Tuning a nanobody against a Lactobacillaceae prophage protein

The target is a prophage protein from Lactobacillaceae, or possibly one domain of it: MKYRKTELVDAEQFDGSDEMAKKYKMLELLPFAGNWSINTFQGEVYVHVGDWIATSVDGEHWPIADDVFKRTYEPVEEK

The starting binder is a 125-residue nanobody: QVQLVESGGGVVQPGRSLRLSCAASGSLSNFDSIGWYRQAPGKQRELVASIDVASGERNYADSVKGRFTISRDNSKNTMYLQMNSLKPEDTAVYYCYALKIIGATGPYAIFRRYWGQGTQVTVSS

The two are predicted to dock like this:
Amino acid sequence: MKYRKTELVDAEQFDGSDEMAKKYKMLELLPFAGNWSINTFQGEVYVHVGDWIATSVDGEHWPIADDVFKRTYEPVEEK
Amino acid sequence: QVQLVESGGGVVQPGRSLRLSCAASGSLSNFDSIGWYRQAPGKQRELVASIDVASGERNYADSVKGRFTISRDNSKNTMYLQMNSLKPEDTAVYYCYALKIIGATGPYAIFRRYWGQGTQVTVSS
């Protein structure tokens, strides 16, 4: 049996700015410049500039690679 | 689970040295990365120095290269940060960390990071 998720997510593409890093409480990782971490309910996860940061209705954040995001999500229209 | 306890912070004049210690309640060899962050008032916490446990590779922020040296003593489960030629800009709370990769979700590694409570370093005349 196949199921479709019914919950919407908010998503914002990570631009590497200090403002966005502060918004999502992200830390920069030194061994590889341009790499960051974000807290998820499962633990800290690596995030790259250009990844999408998704936010669930429960407030969890997680990264989605740009190519994955574009093939698996579509925008919903606001009236 | 591990507990990390920093020591060695204090107030020193510019140009002086301090050595920070971070004692772990368990083996530091069980982690993937260990090191130090710092946080100055009104700023975000920033990585200062790290050791990749498997390779032994050490990395430093540009602002501390040549002045700070990270090291470890496995027999004491302790890591160190030798801070030479201290500047007022080094004033911050210094936190040690240990990081363990615990899984993955798709192409992304998931890790757990443990923090010490922090030790204050103040560099002023």

The site includes a target loop running from K25 to F32, strand residues S37, E44 to H48, D51, P63 and I64, and neighboring Q42 and A65. Each chain is numbered sequentially, without an antibody numbering scheme. All structures and binding outcomes here come from computation rather than experiment. Replacements are always in the binder, and each variant is made from, and compared with, the best design so far, called the parent sequence.

The first variant makes R112V and R113K in CDR3, the third binding loop. The starting design has no reliable pose, so neither arginine has a known partner. Against the parent sequence, predicted binding is weaker. The variant also lacks a reliable pose, leaving no contacts to explain why.

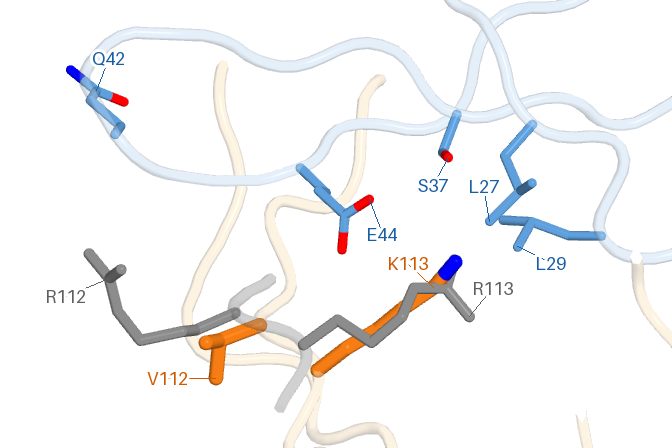
R112V and R113K with target L27, S37 and E44, showing old side chains in gray, new ones in orange and target residues in blue. Dashes in these pictures mark polar contacts in a single prediction; a bond that most other predictions lack is treated as absent in the text.

F111K and R113Y change two CDR3 positions that likewise have no assignable contacts. Predicted binding goes down. The pose remains uncertain, and the cause with it.

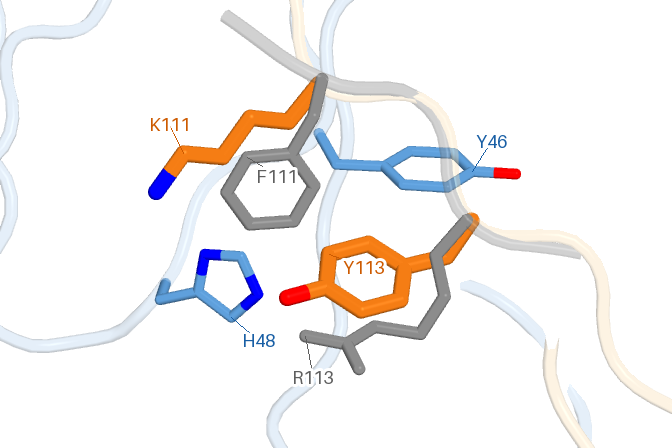
F111K and R113Y with target Y46 and H48, the old binder laid onto the new pose.

Y108H and I110K replace an aromatic and an aliphatic residue of the same unplaced loop. Judged against the parent sequence, they confer improved predicted binding, and both are carried forward. A defined pose appears, in which H108 hydrogen-bonds to target D51 and packs against P63, I64 and A65, while K110 hydrogen-bonds to target Q42 and rests on V45. The backbones of binder A109 and F111 pair with target Y46 and E44. The polar side chains may help align the loop along this strand, though their contributions cannot be separated.

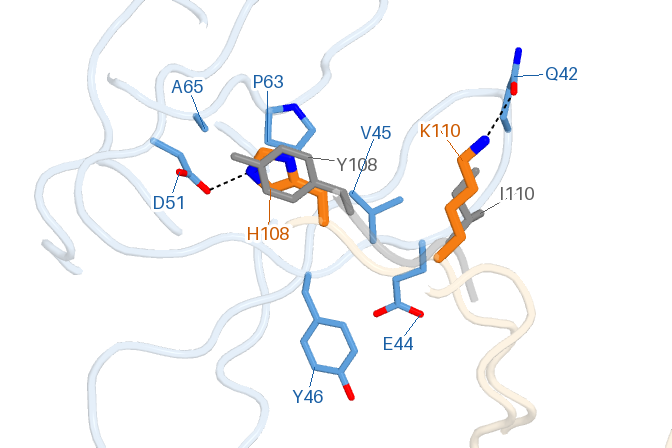
Y108H and I110K with target Q42, V45, D51 and P63.

The next variant makes P107T and R113N. P107 grazes target Y46, H48 and A65, and R113 forms a salt bridge with target E44. With these replacements, the binder is expected to bind far worse. No dependable pose remains. Asparagine is short and neutral, so it cannot supply the salt bridge, and losing proline may also loosen the loop.

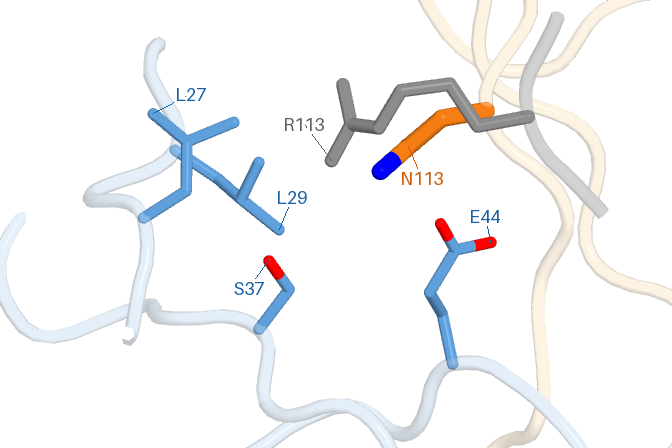
R113N with target L27, L29, S37 and E44.

A109L and R113F replace the alanine lying against target Y46 and the arginine paired with target E44. The complex is predicted to form less readily, and its geometry is uncertain. Phenylalanine offers no charge to the glutamate, while leucine may crowd the paired backbones.

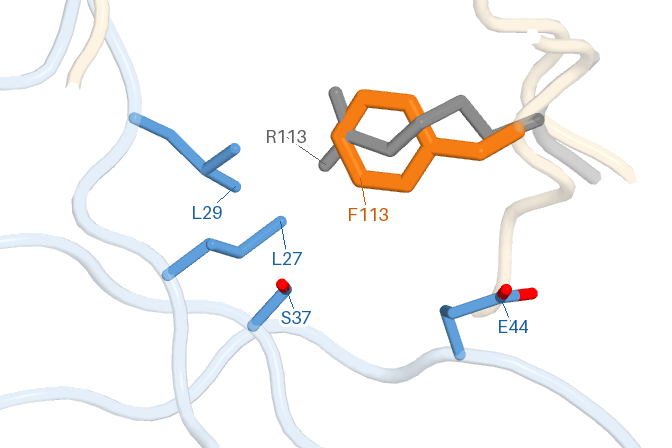
R113F with target L27, L29, S37 and E44.

A109S and R113K alter the same contacts, with target Y46 and E44, more conservatively. Predicted binding is much weaker, again without a trustworthy pose. Lysine keeps the charge but lacks arginine's reach and flat, hydrogen-bonding tip. That may matter, although the more polar serine could equally be responsible.

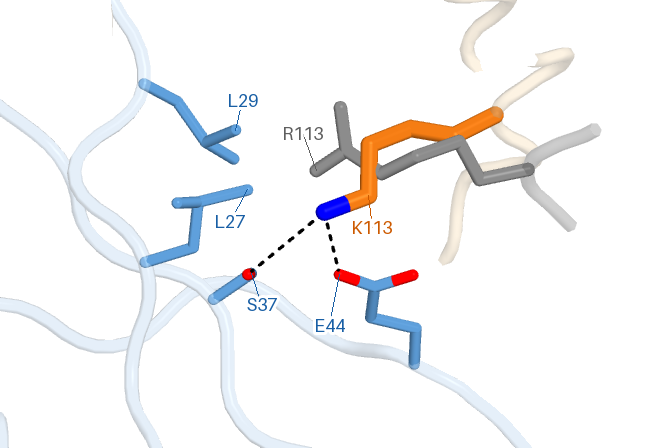
R113K with target L27, L29, S37 and E44.

P107L and H108R replace the lightly touching proline and the histidine bonded to target D51. Modelled binding falls. L107 finds no steady partner, while R108 forms a salt bridge with target D51 and a hydrogen bond to the Y46 backbone. However, packing on target I64 and A65 disappears, as does the bond from binder K110 to target Q42. A new charge pair apparently need not make up for a looser fit.

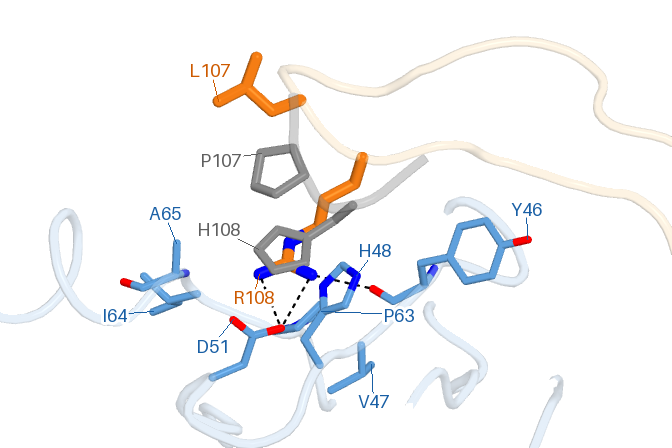
P107L and H108R with target Y46, D51, P63, I64 and A65.

K110M and F111K come next. K110 bonds to target Q42, and F111 packs across target L29, S37, E44, V45 and Y46. The pair confers greatly diminished predicted binding, and the pose is no longer clear. Methionine cannot donate lysine's hydrogen bond, and the new lysine brings a charge to a partly nonpolar patch; either could contribute.

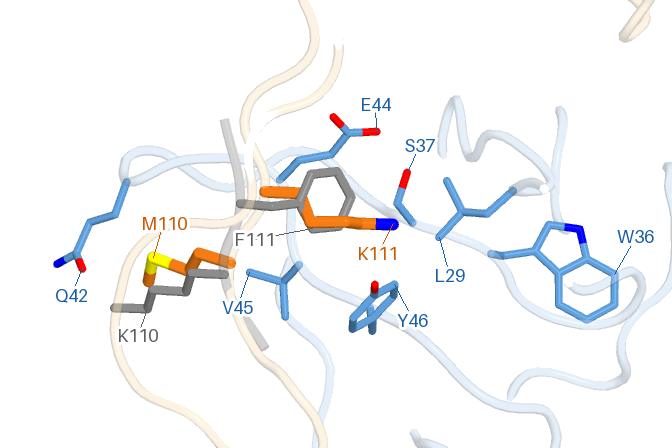
K110M and F111K with target L29, Q42, E44, V45 and Y46.

N59R alters a CDR2 residue resting on target P31, and R113K alters the partner of target E44. If both are made, the binder is predicted to bind worse. No pose can be assigned with confidence. Lysine at 113 recurs in unfavorable variants, suggesting that charge alone is insufficient, but it is never tested by itself.

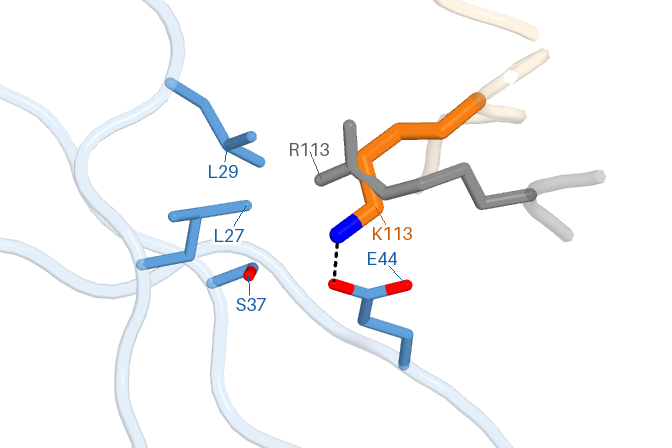
R113K with target L27, L29, S37 and E44.

S50G changes a CDR2 serine with no steady target contact, and F111N changes the ring spanning target L29 and the strand. The complex is predicted to form more readily, and this variant becomes the parent sequence. G50 brushes target P31. N111 touches fewer residues but keeps target L29 and the backbone bond to E44. Binder S33 now bonds to the target L29 backbone and packs on L30, although K110 loses its Q42 bond and V45 packing. The smaller residues may let the binder settle differently against the target loop.

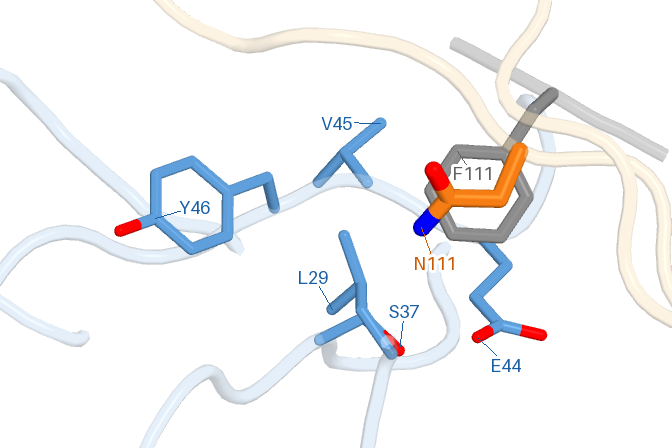
F111N with target L29, S37, E44, V45 and Y46.

S33H and G50N enlarge the CDR1 serine that holds target L29 and L30 and the glycine beside target P31. Predicted binding is far weaker. H33 only grazes target Y46, and N50 only grazes L29 and L30. Binder L47 loses target E28 and F32, and binder N59 loses P31, suggesting that the new side chains displace the target loop.

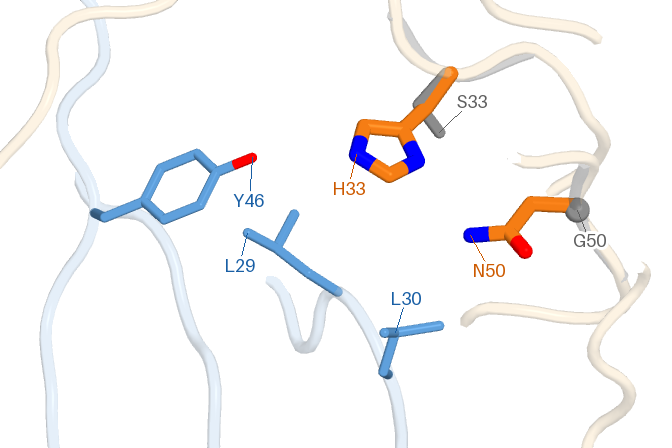
S33H and G50N with target L29, L30 and Y46, the old binder laid onto the new pose.

G50N is next paired with I101W, replacing the glycine near target P31 and an isoleucine packed on target L29. Computed binding drops sharply, and no reliable pose is found. Both replacements add volume beside the target loop, so crowding is plausible.

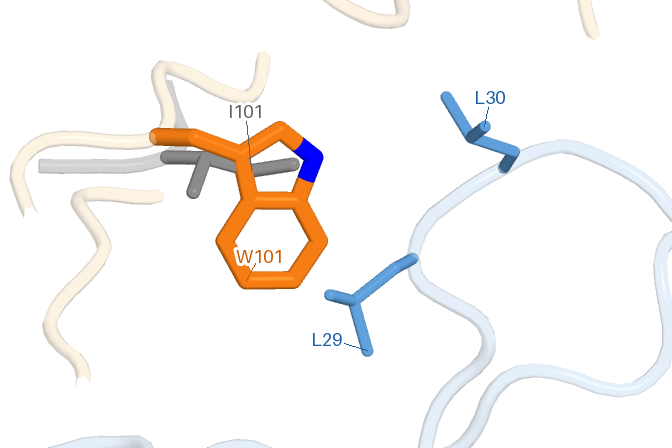
I101W with target L29 and L30, the variant laid onto the earlier design's pose.

H108Y and N111F restore two starting residues, replacing the histidine on target D51, P63 and I64 and the asparagine on target L29 and E44. They confer much diminished predicted binding. Y108 still bonds to target D51 and adds a bond to the A65 backbone, though it leaves I64, and F111 regains V45 and Y46. These local contacts do not explain the decline. Binder S33, however, loses its hold on target L29 and L30, so the larger rings may shift the whole binder.

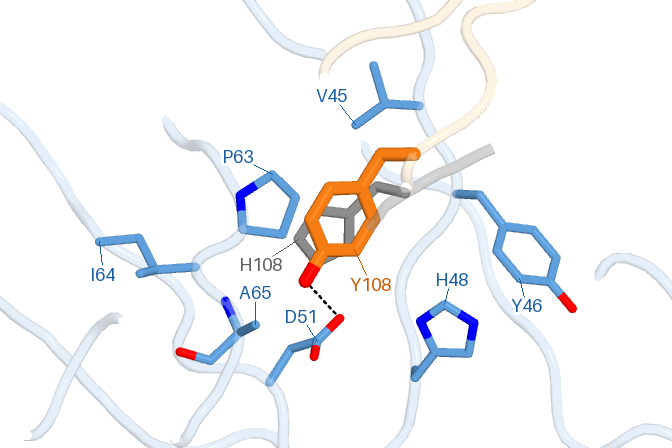
H108Y with target Y46, D51, P63, I64 and A65.

G50F and R113G replace the glycine by target P31 and an arginine that now packs on target L27, bonds to the E28 backbone and pairs with E44. The binder is expected to bind far worse, and its placement is uncertain. Glycine can make none of arginine's side-chain contacts, and phenylalanine may not fit at 50.

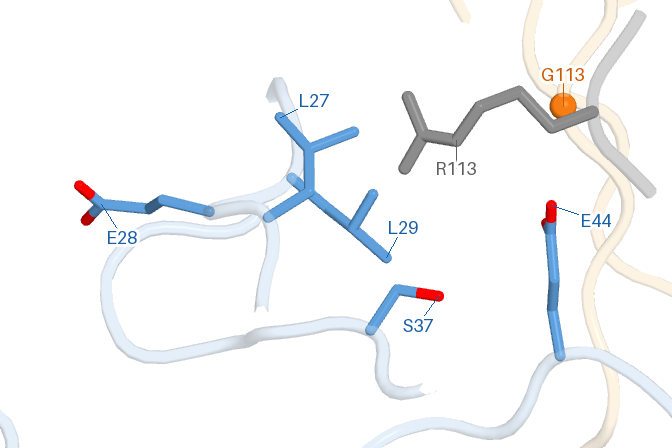
R113G with target L27, E28 and E44.

L99G and N111S shorten two residues that pack on target L29, the second also backbone-bonded to E44. The complex is predicted to form much less readily, with no convincing pose. Shrinking both may leave the target leucine poorly covered.

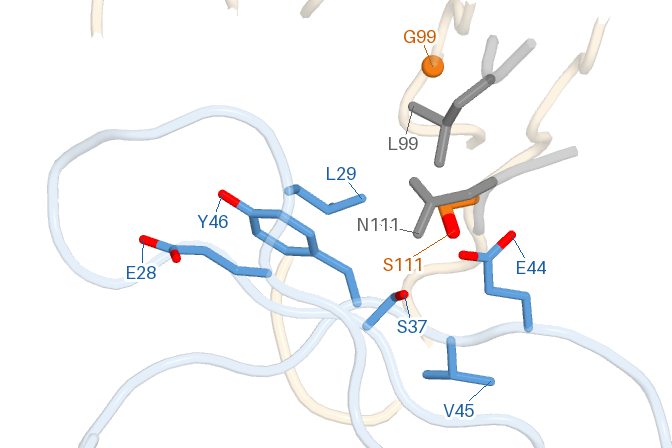
L99G and N111S with target L29, E44 and Y46.

S33Q and N111I replace the serine bonded to the target L29 backbone and the asparagine against target L29 and E44. Predicted binding is far stronger, and both enter the parent sequence. Q33 packs on target L30 and hydrogen-bonds to its backbone and to Y46. I111 keeps the backbone bond to target E44 and packs on Y46, while binder L47 and N59 gain contact with target L30. Glutamine seems long enough to bridge loop and strand, and branched isoleucine favors an extended backbone, but the credit is shared.

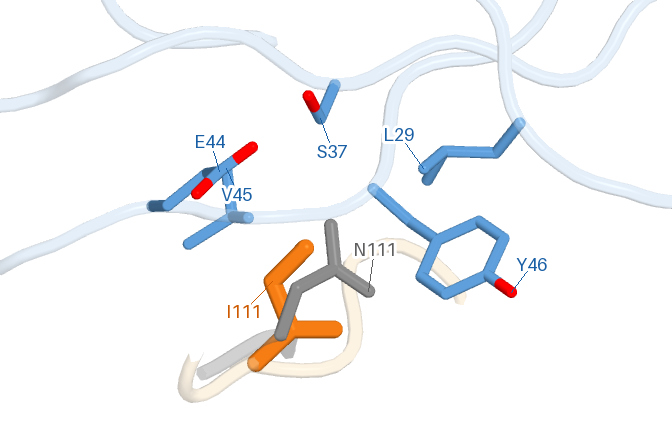
N111I with target L29, E44, V45 and Y46.

D52Y replaces a CDR2 aspartate that just reaches target L30, and K110G removes a side chain now bonded to the target Q42 backbone. Predicted binding is about level, and the parent sequence is retained. Y52 packs on target L30 and P31, while G110 merely skims E44 and V45. A gain may offset a loss, or both positions may be tolerant.

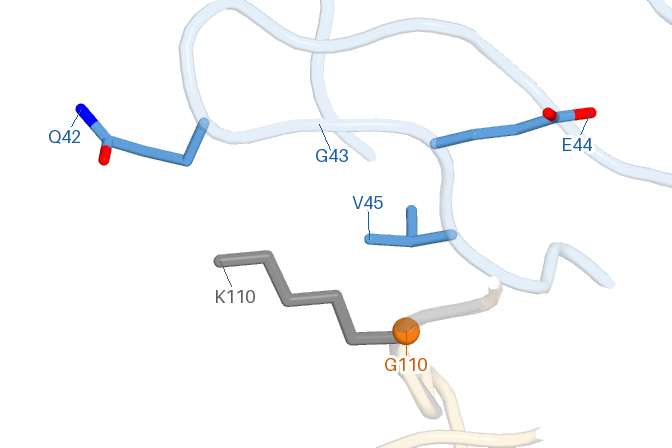
K110G with target Q42, G43, E44 and V45.

H108F and I111H replace the histidine bonded to target D51 and the isoleucine on target E44 and Y46. They confer greatly diminished predicted binding and leave the pose unresolved. Phenylalanine cannot hydrogen-bond to the aspartate, and histidine may fit the strand less well than isoleucine.

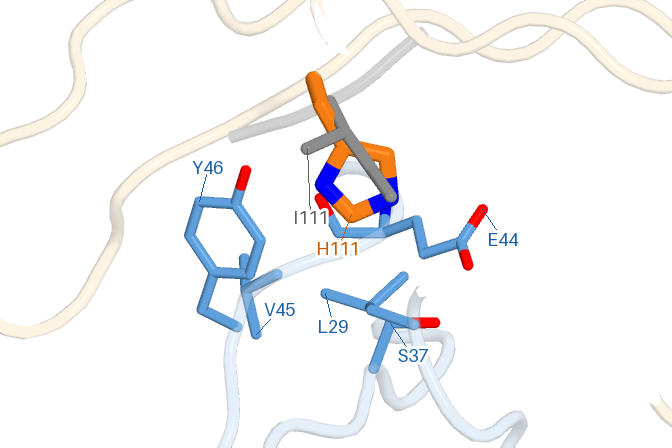
I111H with target L29, E44, V45 and Y46.

L99Q and H108T replace a leucine now in faint contact with target L29 and the histidine spanning target D51 and P63 to A65. With this pair, the binder is predicted to bind far worse, and no firm pose emerges. Threonine is probably too short to cover that span, and glutamine may disturb nonpolar packing.

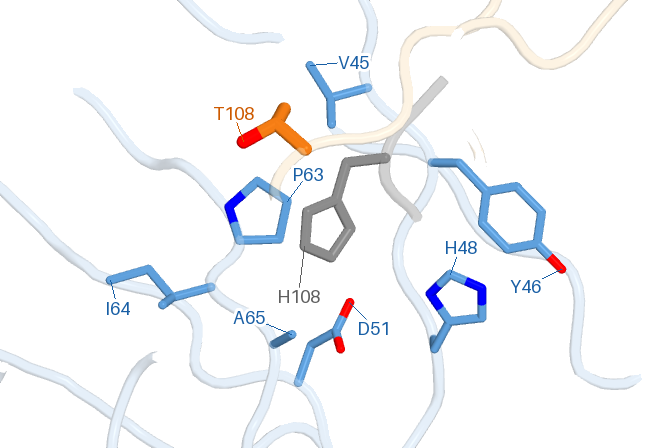
H108T with target D51, P63, I64 and A65.

The best design overall carries S33Q, S50G, Y108H, I110K and F111I. It is predicted to bind far better than the start, with moderate confidence in its interface: QVQLVESGGGVVQPGRSLRLSCAASGSLSNFDQIGWYRQAPGKQRELVAGIDVASGERNYADSVKGRFTISRDNSKNTMYLQMNSLKPEDTAVYYCYALKIIGATGPHAKIRRYWGQGTQVTVSS

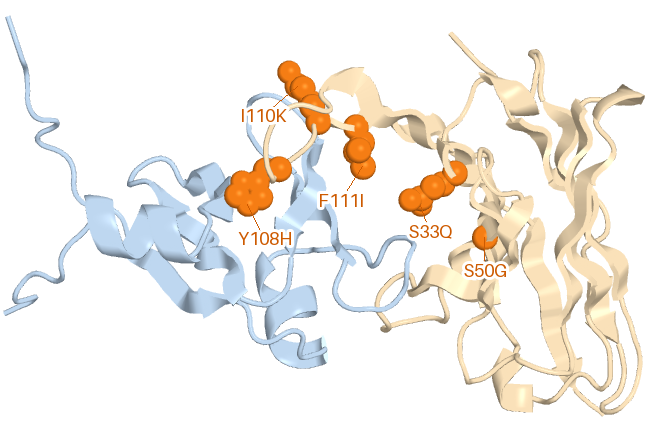
The whole final complex, with the target pale blue, the binder pale orange and side chains that differ from the start as orange spheres.

Every variant changes two residues, so preferences at single positions remain inferences. The predictions favor a CDR3 whose backbone pairs with target Y46 and E44, with small alanine at 109 and compact, nonpolar isoleucine at 111. On one side, histidine at 108 combines a hydrogen bond to target D51 with packing on P63 to A65. On the other, arginine at 113 engages target E44 and S37. Lysine at 110 reaches target Q42 but appears less essential.

Against the target loop, the predictions favor glutamine at 33 to link target L30 with Y46, and glycine at 50 to leave room. Binder framework residues Y37, L47, A61 and W115 provide nonpolar surface for target L27 to F32, supported by binder N59, while binder Q44 reaches target A21 and K22. The changes to avoid, on these predictions, are adding bulk at 50, replacing H108 or R113, and removing the nonpolar side chain at 99.